Target, a bacterial DUF1905 domain-containing protein: MSQIGVNFKPGDKVIWWKRIPGGDYVYPVAAVVIALTAKRIKIQGDDDGEIVIRFVPPESLQKRESI

Starting minibinder: DRRALARAVARARRAFRRYRGSPPARTMSSVLSLAIMGEPRNALLALRRVLDEPGRARFFADVKGASPAERARLERLVDRFERILERIVRAELQ

The predicted pose of the binder on its target:
């Protein structure tokens, strides 16, 4: 759960804020929530053209706004 | 405005391509992808965050191998991209 109380569900469109080792950089990975686990969220994302599946902490995710 | 956005994205992608091993270039590539996905609010929020995390000056200084003139050009391309995103987002809020 993020500090703003955002709950994630399978199918949610998210930004995964991936940290770059050794620096102050984060970069956004467009992703979709696949599943929730006890402490992590399974996502599928497009990381610089590569489709990846990762289990990430909820605080690294931000919902993507739809208008 | 969508044609202007696509042109700005293409120009920024071309300019950052030769620096793709550096964290600023990889970061910018991800932001530019969000803009193409038709999510301009998300792209603008992401752009602002990625520039703010290291600080704007440091972001461009960290483009390894770029001359000061090249870094200034990269910054101008990013500024134009940001202005176009701001215009699109403003229009969508109305």
């Amino acid at each position: 759960m993020s500090q703003i109380g955002v709950n994630f569900k399978p199918g949610d469109k998210v930004i995964w804020w991936k940290r770059i080792p050794g620096g102050d950089y984060v970069y956004p990975v467009a992703a979709v929530v696949i599943a929730l686990t006890a402490k992590r969220i399974k996502i599928q994302g497009d990381d610089d053209g590569e489709i990846v599946i990762r289990f990430v902490p909820p605080e690294s995710l931000q919902k993507r706004e739809s208008i | 405005d969508r044609r202007a956005l696509a042109r700005a994205v293409a120009r920024a992608r071309r300019a950052f391509r030769r620096y793709r091993g550096s964290p600023p270039a990889r970061t910018m590539s991800s932001v530019l992808s969000l803009a193409i996905m038709g999510e301009p609010r998300n792209a603008l929020l992401a752009l602002r965050r990625v520039l703010d995390e290291p600080g704007r000056a440091r972001f461009f200084a960290d483009v390894k191998g770029a001359s000061p003139a090249e870094r200034a050009r990269l910054e101008r391309l990013v500024d134009r991209f940001e202005r176009i995103l701001e215009r699109i987002v403003r229009a969508e809020l109305q």

No experiments stand behind these structures and binding outcomes; all were computed.

## Candidate 1: N42D+R49K

Bearing N42D+R49K, the binder was predicted to bind less strongly than its parent, the starting design. Both positions lay in helix 3, where Asn42 had rested against target Arg64 and hydrogen-bonded to the backbone of target Glu65, and Arg49 had lain against target Trp17.

The candidate could not be placed on the target with confidence, so its contacts were unknown. Aspartate lacks asparagine's side-chain hydrogen-bond donor, and lysine lacks arginine's flat guanidinium group, so either mutation could have been responsible. Neither was kept.

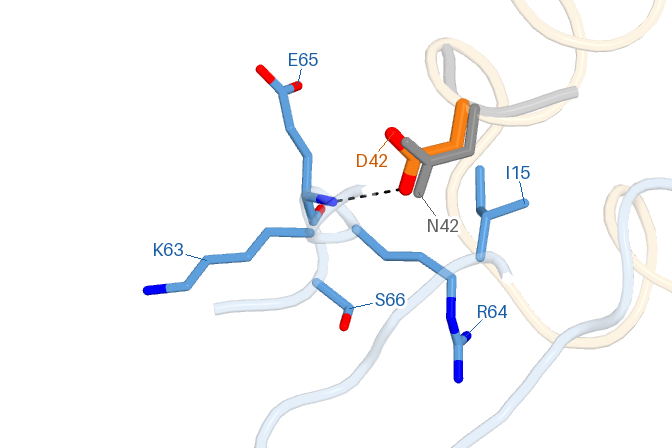
N42D, with the old side chain in gray, the new one in orange, and target Ile15, Lys63, Arg64, Glu65 and Ser66 in blue. Each close-up shows one of several predicted models, with close polar atoms joined by dashes; the text counts only contacts that most of the models share.

## Candidate 2: P23A

With P23A, predicted binding was essentially unaffected. Pro23 in binder helix 2 had sat against target Tyr25, and alanine did the same, suggesting that a small nonpolar side chain was enough. Binder Arg41 lost its contact with target Ile67 at no evident cost. The parent stayed as it was.

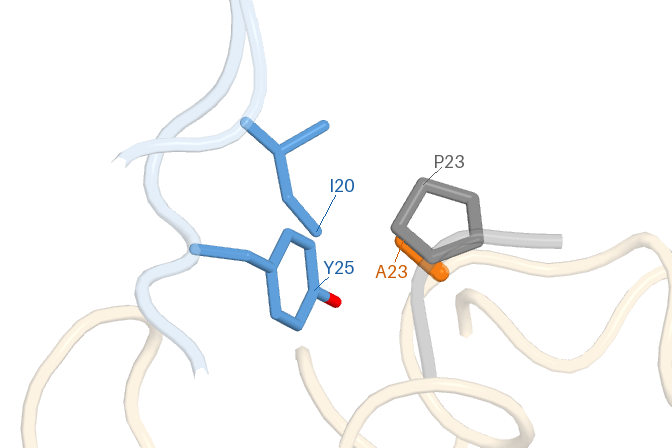
P23A beside target Ile20 and Tyr25.

## Candidate 3: V50M

Relative to the parent, V50M was predicted to bind worse. Val50 in binder helix 3 had nestled against target Trp17 and Pro28, a nonpolar surface suited to a compact side chain. No reliable complex emerged with methionine, so crowding by the longer residue was only a possible explanation. Valine was retained.

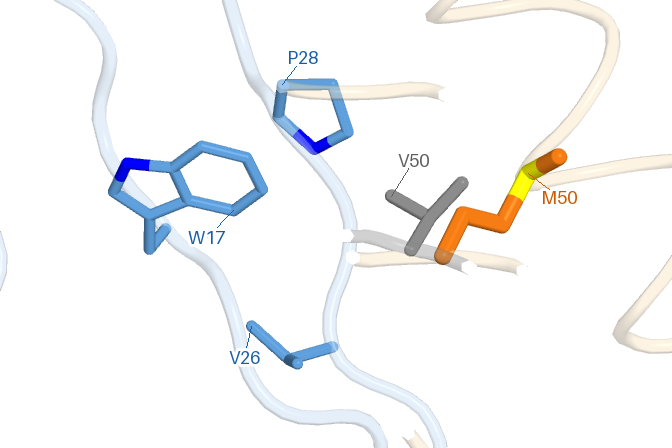
V50M with target Trp17, Val26 and Pro28.

## Candidate 4: E39K

E39K, when compared with the parent, produced looser predicted binding. Glu39, in the binder loop between helices 2 and 3, had lain along target Arg64 and formed a salt bridge with it. The candidate's position on the target was uncertain, but reversing the charge presumably exchanged attraction for repulsion. The mutation was dropped.

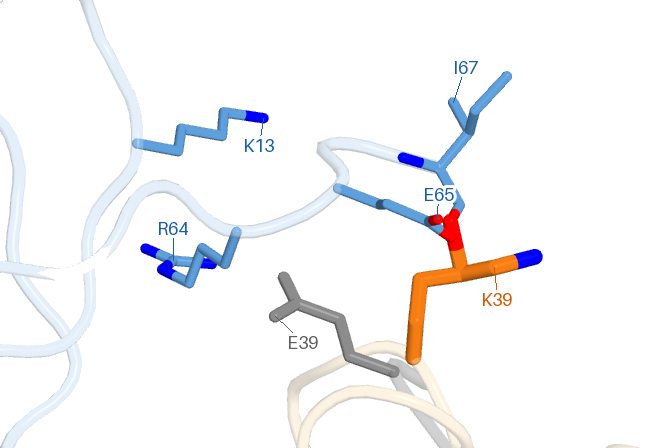
E39K with target Lys13, Arg64, Glu65 and Ile67.

## Candidate 5: T27V+P54H

The bottom line on T27V+P54H was greatly improved predicted binding. In binder helix 2, Val27 kept threonine's contact with target Tyr27 while replacing a hydroxyl with a methyl group, plausibly a better match for an aromatic ring. In helix 3, Pro54 had touched only target Tyr25, whereas His54 also reached target Asp24.

Elsewhere, binder Arg26 gained a contact with target Ile20, and two like-charge pairs separated: binder Arg26 from target Lys18, and binder Arg49 from target Arg19. Better packing and less repulsion may both have helped, though neither mutation could be credited alone. This candidate became the parent.

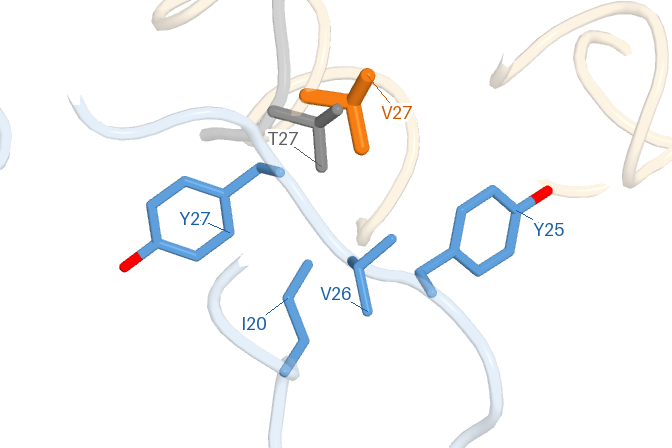
T27V with target Ile20, Tyr25, Val26 and Tyr27.

## Candidate 6: E39Q

Binding to the target under E39Q was predicted to be severely impaired. Glutamine kept roughly the shape of the binder's loop glutamate but lost the salt bridge to target Arg64, only grazing that residue and target Ala30. A new contact between binder Asn42 and target Ile15 did not compensate. Together with E39K, this suggested that the position needed a negative charge, and Glu39 stayed.

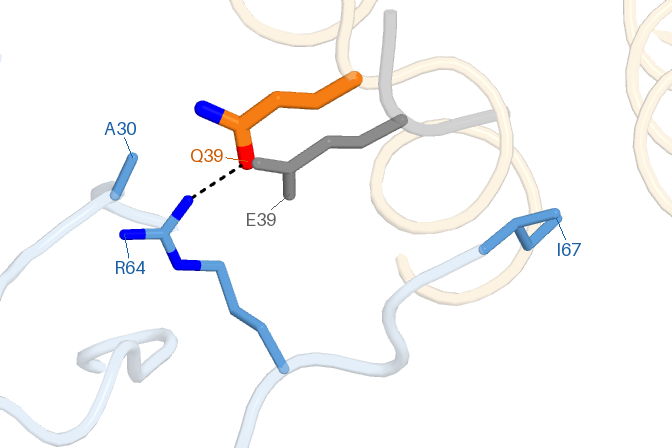
E39Q near target Ala30, Arg64 and Ile67.

## Candidate 7: R58S+F59R

Bearing R58S+F59R, the binder was predicted to bind far less strongly. In the parent's helix 4, Arg58 formed a salt bridge with target Asp24 and Phe59 leaned on target Tyr25. The candidate had no dependable binding arrangement. Serine could not supply the charge, and arginine was probably a poor substitute for a nonpolar ring, but the two effects could not be separated. Both mutations were discarded.

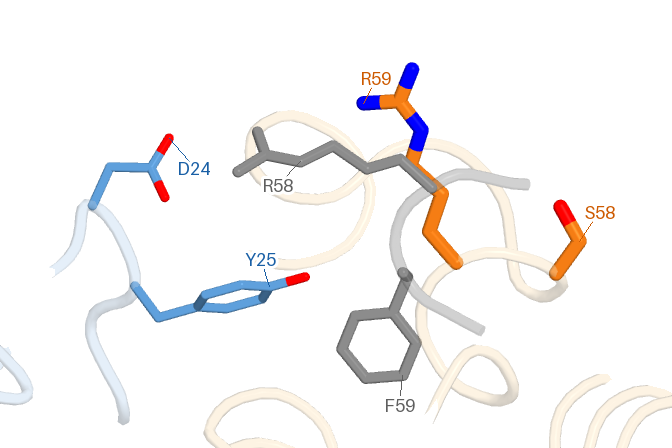
R58S+F59R laid onto the parent's pose, with target Asp24 and Tyr25.

## Candidate 8: L34A

With L34A, predicted binding suffered heavily. Leu34 in binder helix 2 had covered target Pro28. Alanine was probably too short to maintain that hydrophobic contact, although the modelled complex was too uncertain to show this. The parent kept its leucine.

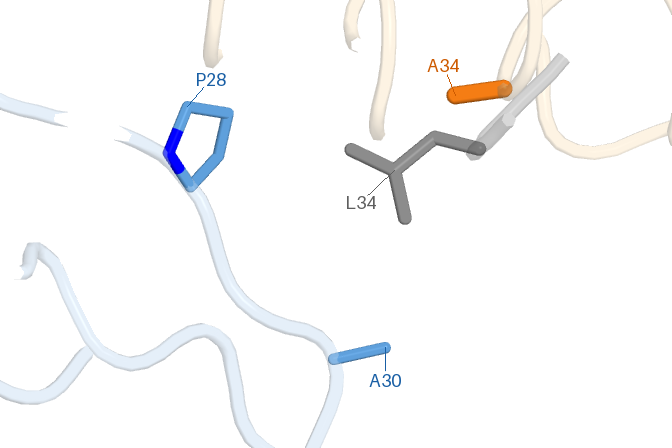
L34A opposite target Pro28 and Ala30.

## Candidate 9: G38S

Relative to the parent, G38S was predicted to bind much worse. Gly38 in the binder loop had made no consistent contact with the target, and serine merely brushed target Arg64. Binder Leu34 gained a contact with target Ala30, but binder Arg26, Ser30 and Glu39 lost their packing against target Ile20, Tyr27 and Arg64, respectively.

Glycine permits backbone angles that other residues disfavor, so serine may have strained the loop and shifted the neighboring helix. The mutation was not kept.

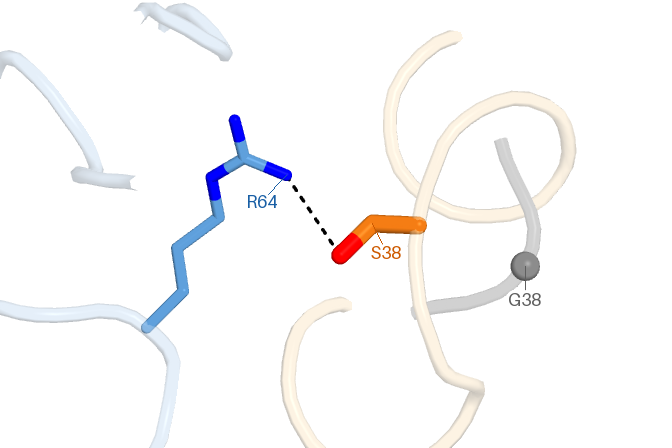
G38S near target Arg64, with the parent laid onto the candidate's pose.

## Candidate 10: V50G

V50G, when compared with the parent, gave weaker computed binding. Without a side chain, this helix 3 position lost its hold on target Trp17. Binder Arg26 left target Ile20 and again approached the positively charged target Lys18, while binder Ser30 and Val31 lost packing against target Tyr27 and Pro28, respectively.

Gains elsewhere, including a hydrogen bond from binder Ser30 to the backbone of target Pro28, did not offset this. Since methionine had also fared worse, the site appeared to prefer something near valine's size, and Val50 remained.

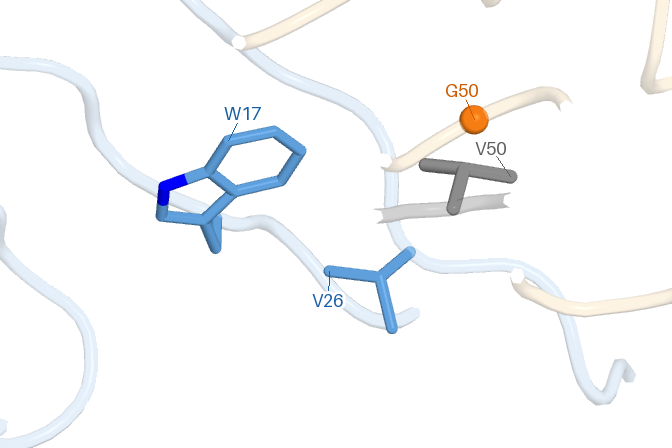
V50G beside target Trp17 and Val26.

## Candidate 11: R41L

The bottom line on R41L was much stronger predicted binding. Arg41 in binder helix 3 had lain against target Glu65 and formed a salt bridge with it. Leucine gave up the bridge but still touched Glu65, and it added target Ile67, which binder Leu93 in helix 5 now reached too.

A small hydrophobic cluster around target Ile67 apparently outweighed both the lost charge pair and the lost packing of binder Glu39 against target Arg64. This candidate became the parent.

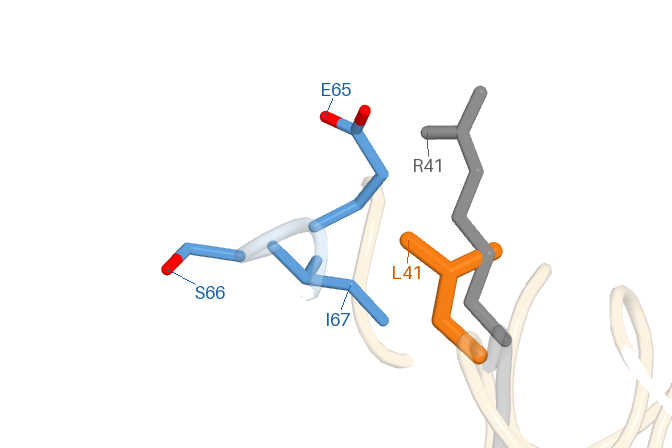
R41L with target Glu65, Ser66 and Ile67.

## Candidate 12: S30G

Binding to the target under S30G was predicted to improve. Ser30 in binder helix 2 had contacted target Tyr27 and Pro28, whereas glycine only skimmed Pro28. Binder Ala46 also lost contact with that proline. These losses did not explain the gain, although removing a hydroxyl from a largely nonpolar patch may have helped. S30G was carried forward into the parent.

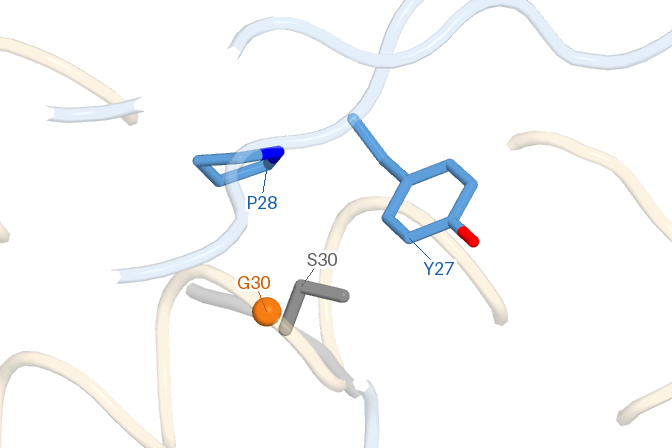
S30G opposite target Tyr27 and Pro28.

## Candidate 13: D62Y+L93V

Bearing D62Y+L93V, the binder was expected to bind less strongly. In helix 4, Tyr62 still rested on target Tyr25 but lacked the hydrogen bond that aspartate had made to it. In helix 5, the shorter Val93 scarcely reached target Ile67, which leucine had packed against.

Other contacts shifted both ways: binder Ser29 gained a hydrogen bond to target Asp48, for example, while binder Leu34 came away from target Pro28. Either mutation could have caused the decline, and neither was kept.

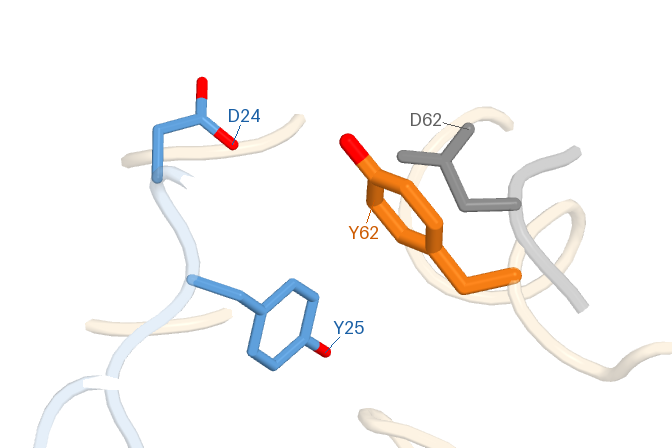
D62Y with target Asp24 and Tyr25.

## Candidate 14: P23L

With P23L, computed binding suffered badly. Leucine in binder helix 2 kept proline's contact with target Tyr25 and added target Ile20. Binder Val27 and Asn42 also gained contacts, but binder His54 lost target Asp24. The contacts alone did not account for so large a drop. Because alanine had been tolerated in an earlier parent, leucine's bulk may have disturbed the fit. Pro23 stayed.

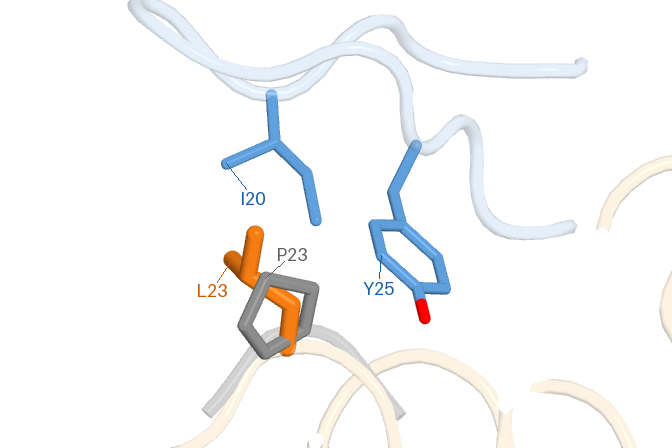
P23L beside target Ile20 and Tyr25.

## Candidate 15: R58Y

Relative to the parent, R58Y was predicted to bind worse. Tyrosine in binder helix 4 could not replace arginine's salt bridge with target Asp24 and made only glancing contact with target Tyr25. Binder Pro24 picked up that target tyrosine, but this was not enough. As R58S+F59R had hinted, the positive charge seemed to matter, and Arg58 was retained.

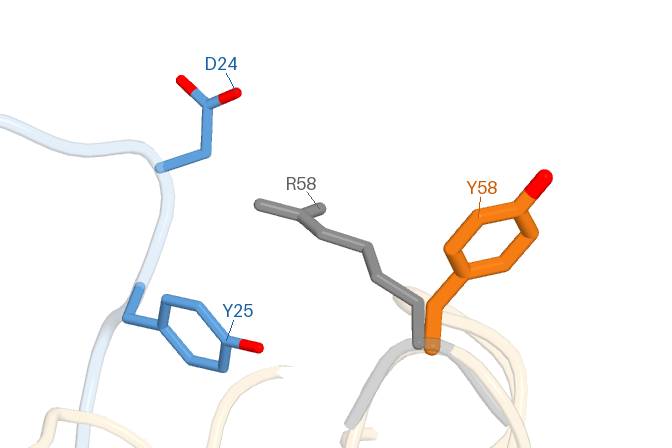
R58Y near target Asp24 and Tyr25.

## Candidate 16: N42S

N42S, when compared with the parent, produced roughly equivalent predicted binding. Serine in binder helix 3 gave up asparagine's packing against target Arg64 and its hydrogen bond to the backbone of target Glu65, only brushing those residues and target Ile15. Binder Val89 gained a contact with target Ile67, while binder Arg49 lost a hydrogen bond to target Gln62.

Asparagine's contacts thus seemed dispensable here, suggesting that the earlier decline with N42D+R49K came from the added negative charge or from Lys49. The parent was unchanged.

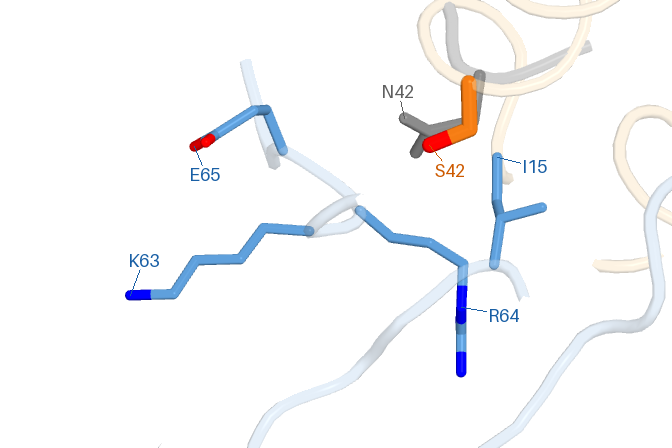
N42S with target Ile15, Lys63, Arg64 and Glu65.

## The final design and what the predictions favored

The best design was candidate 12, which carried T27V+S30G+R41L+P54H. It had a confidently modelled interface and was predicted to bind far better than the starting design.

Final sequence: DRRALARAVARARRAFRRYRGSPPARVMSGVLSLAIMGEPLNALLALRRVLDEHGRARFFADVKGASPAERARLERLVDRFERILERIVRAELQ

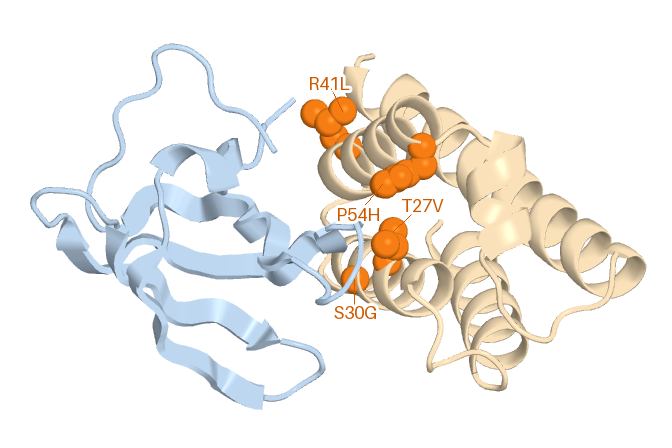
The whole final complex, with the target in pale blue, the binder in pale orange and the side chains that differ from the start as orange spheres.

The predictions favored a nonpolar center of well-sized side chains: binder Val27 against target Tyr27, binder Val31 and Leu34 against target Pro28, and binder Val50 against target Trp17, with glycine preferred to serine at binder position 30. Target Ile67 was best served by hydrophobic partners such as binder Leu41 and Leu93. Target Tyr25 was surrounded by a small residue at binder position 23, the rings of binder His54 and Phe59, and a hydrogen bond with binder Asp62.

Two charge pairs appeared worth preserving: binder Glu39 with target Arg64, and binder Arg58 with target Asp24. In the binder, the predictions argued against removing either charge, shortening Leu34 to alanine, putting a bulky residue at position 23, lengthening or removing the side chain of Val50, or giving the loop's Gly38 a side chain, even one as small as serine's.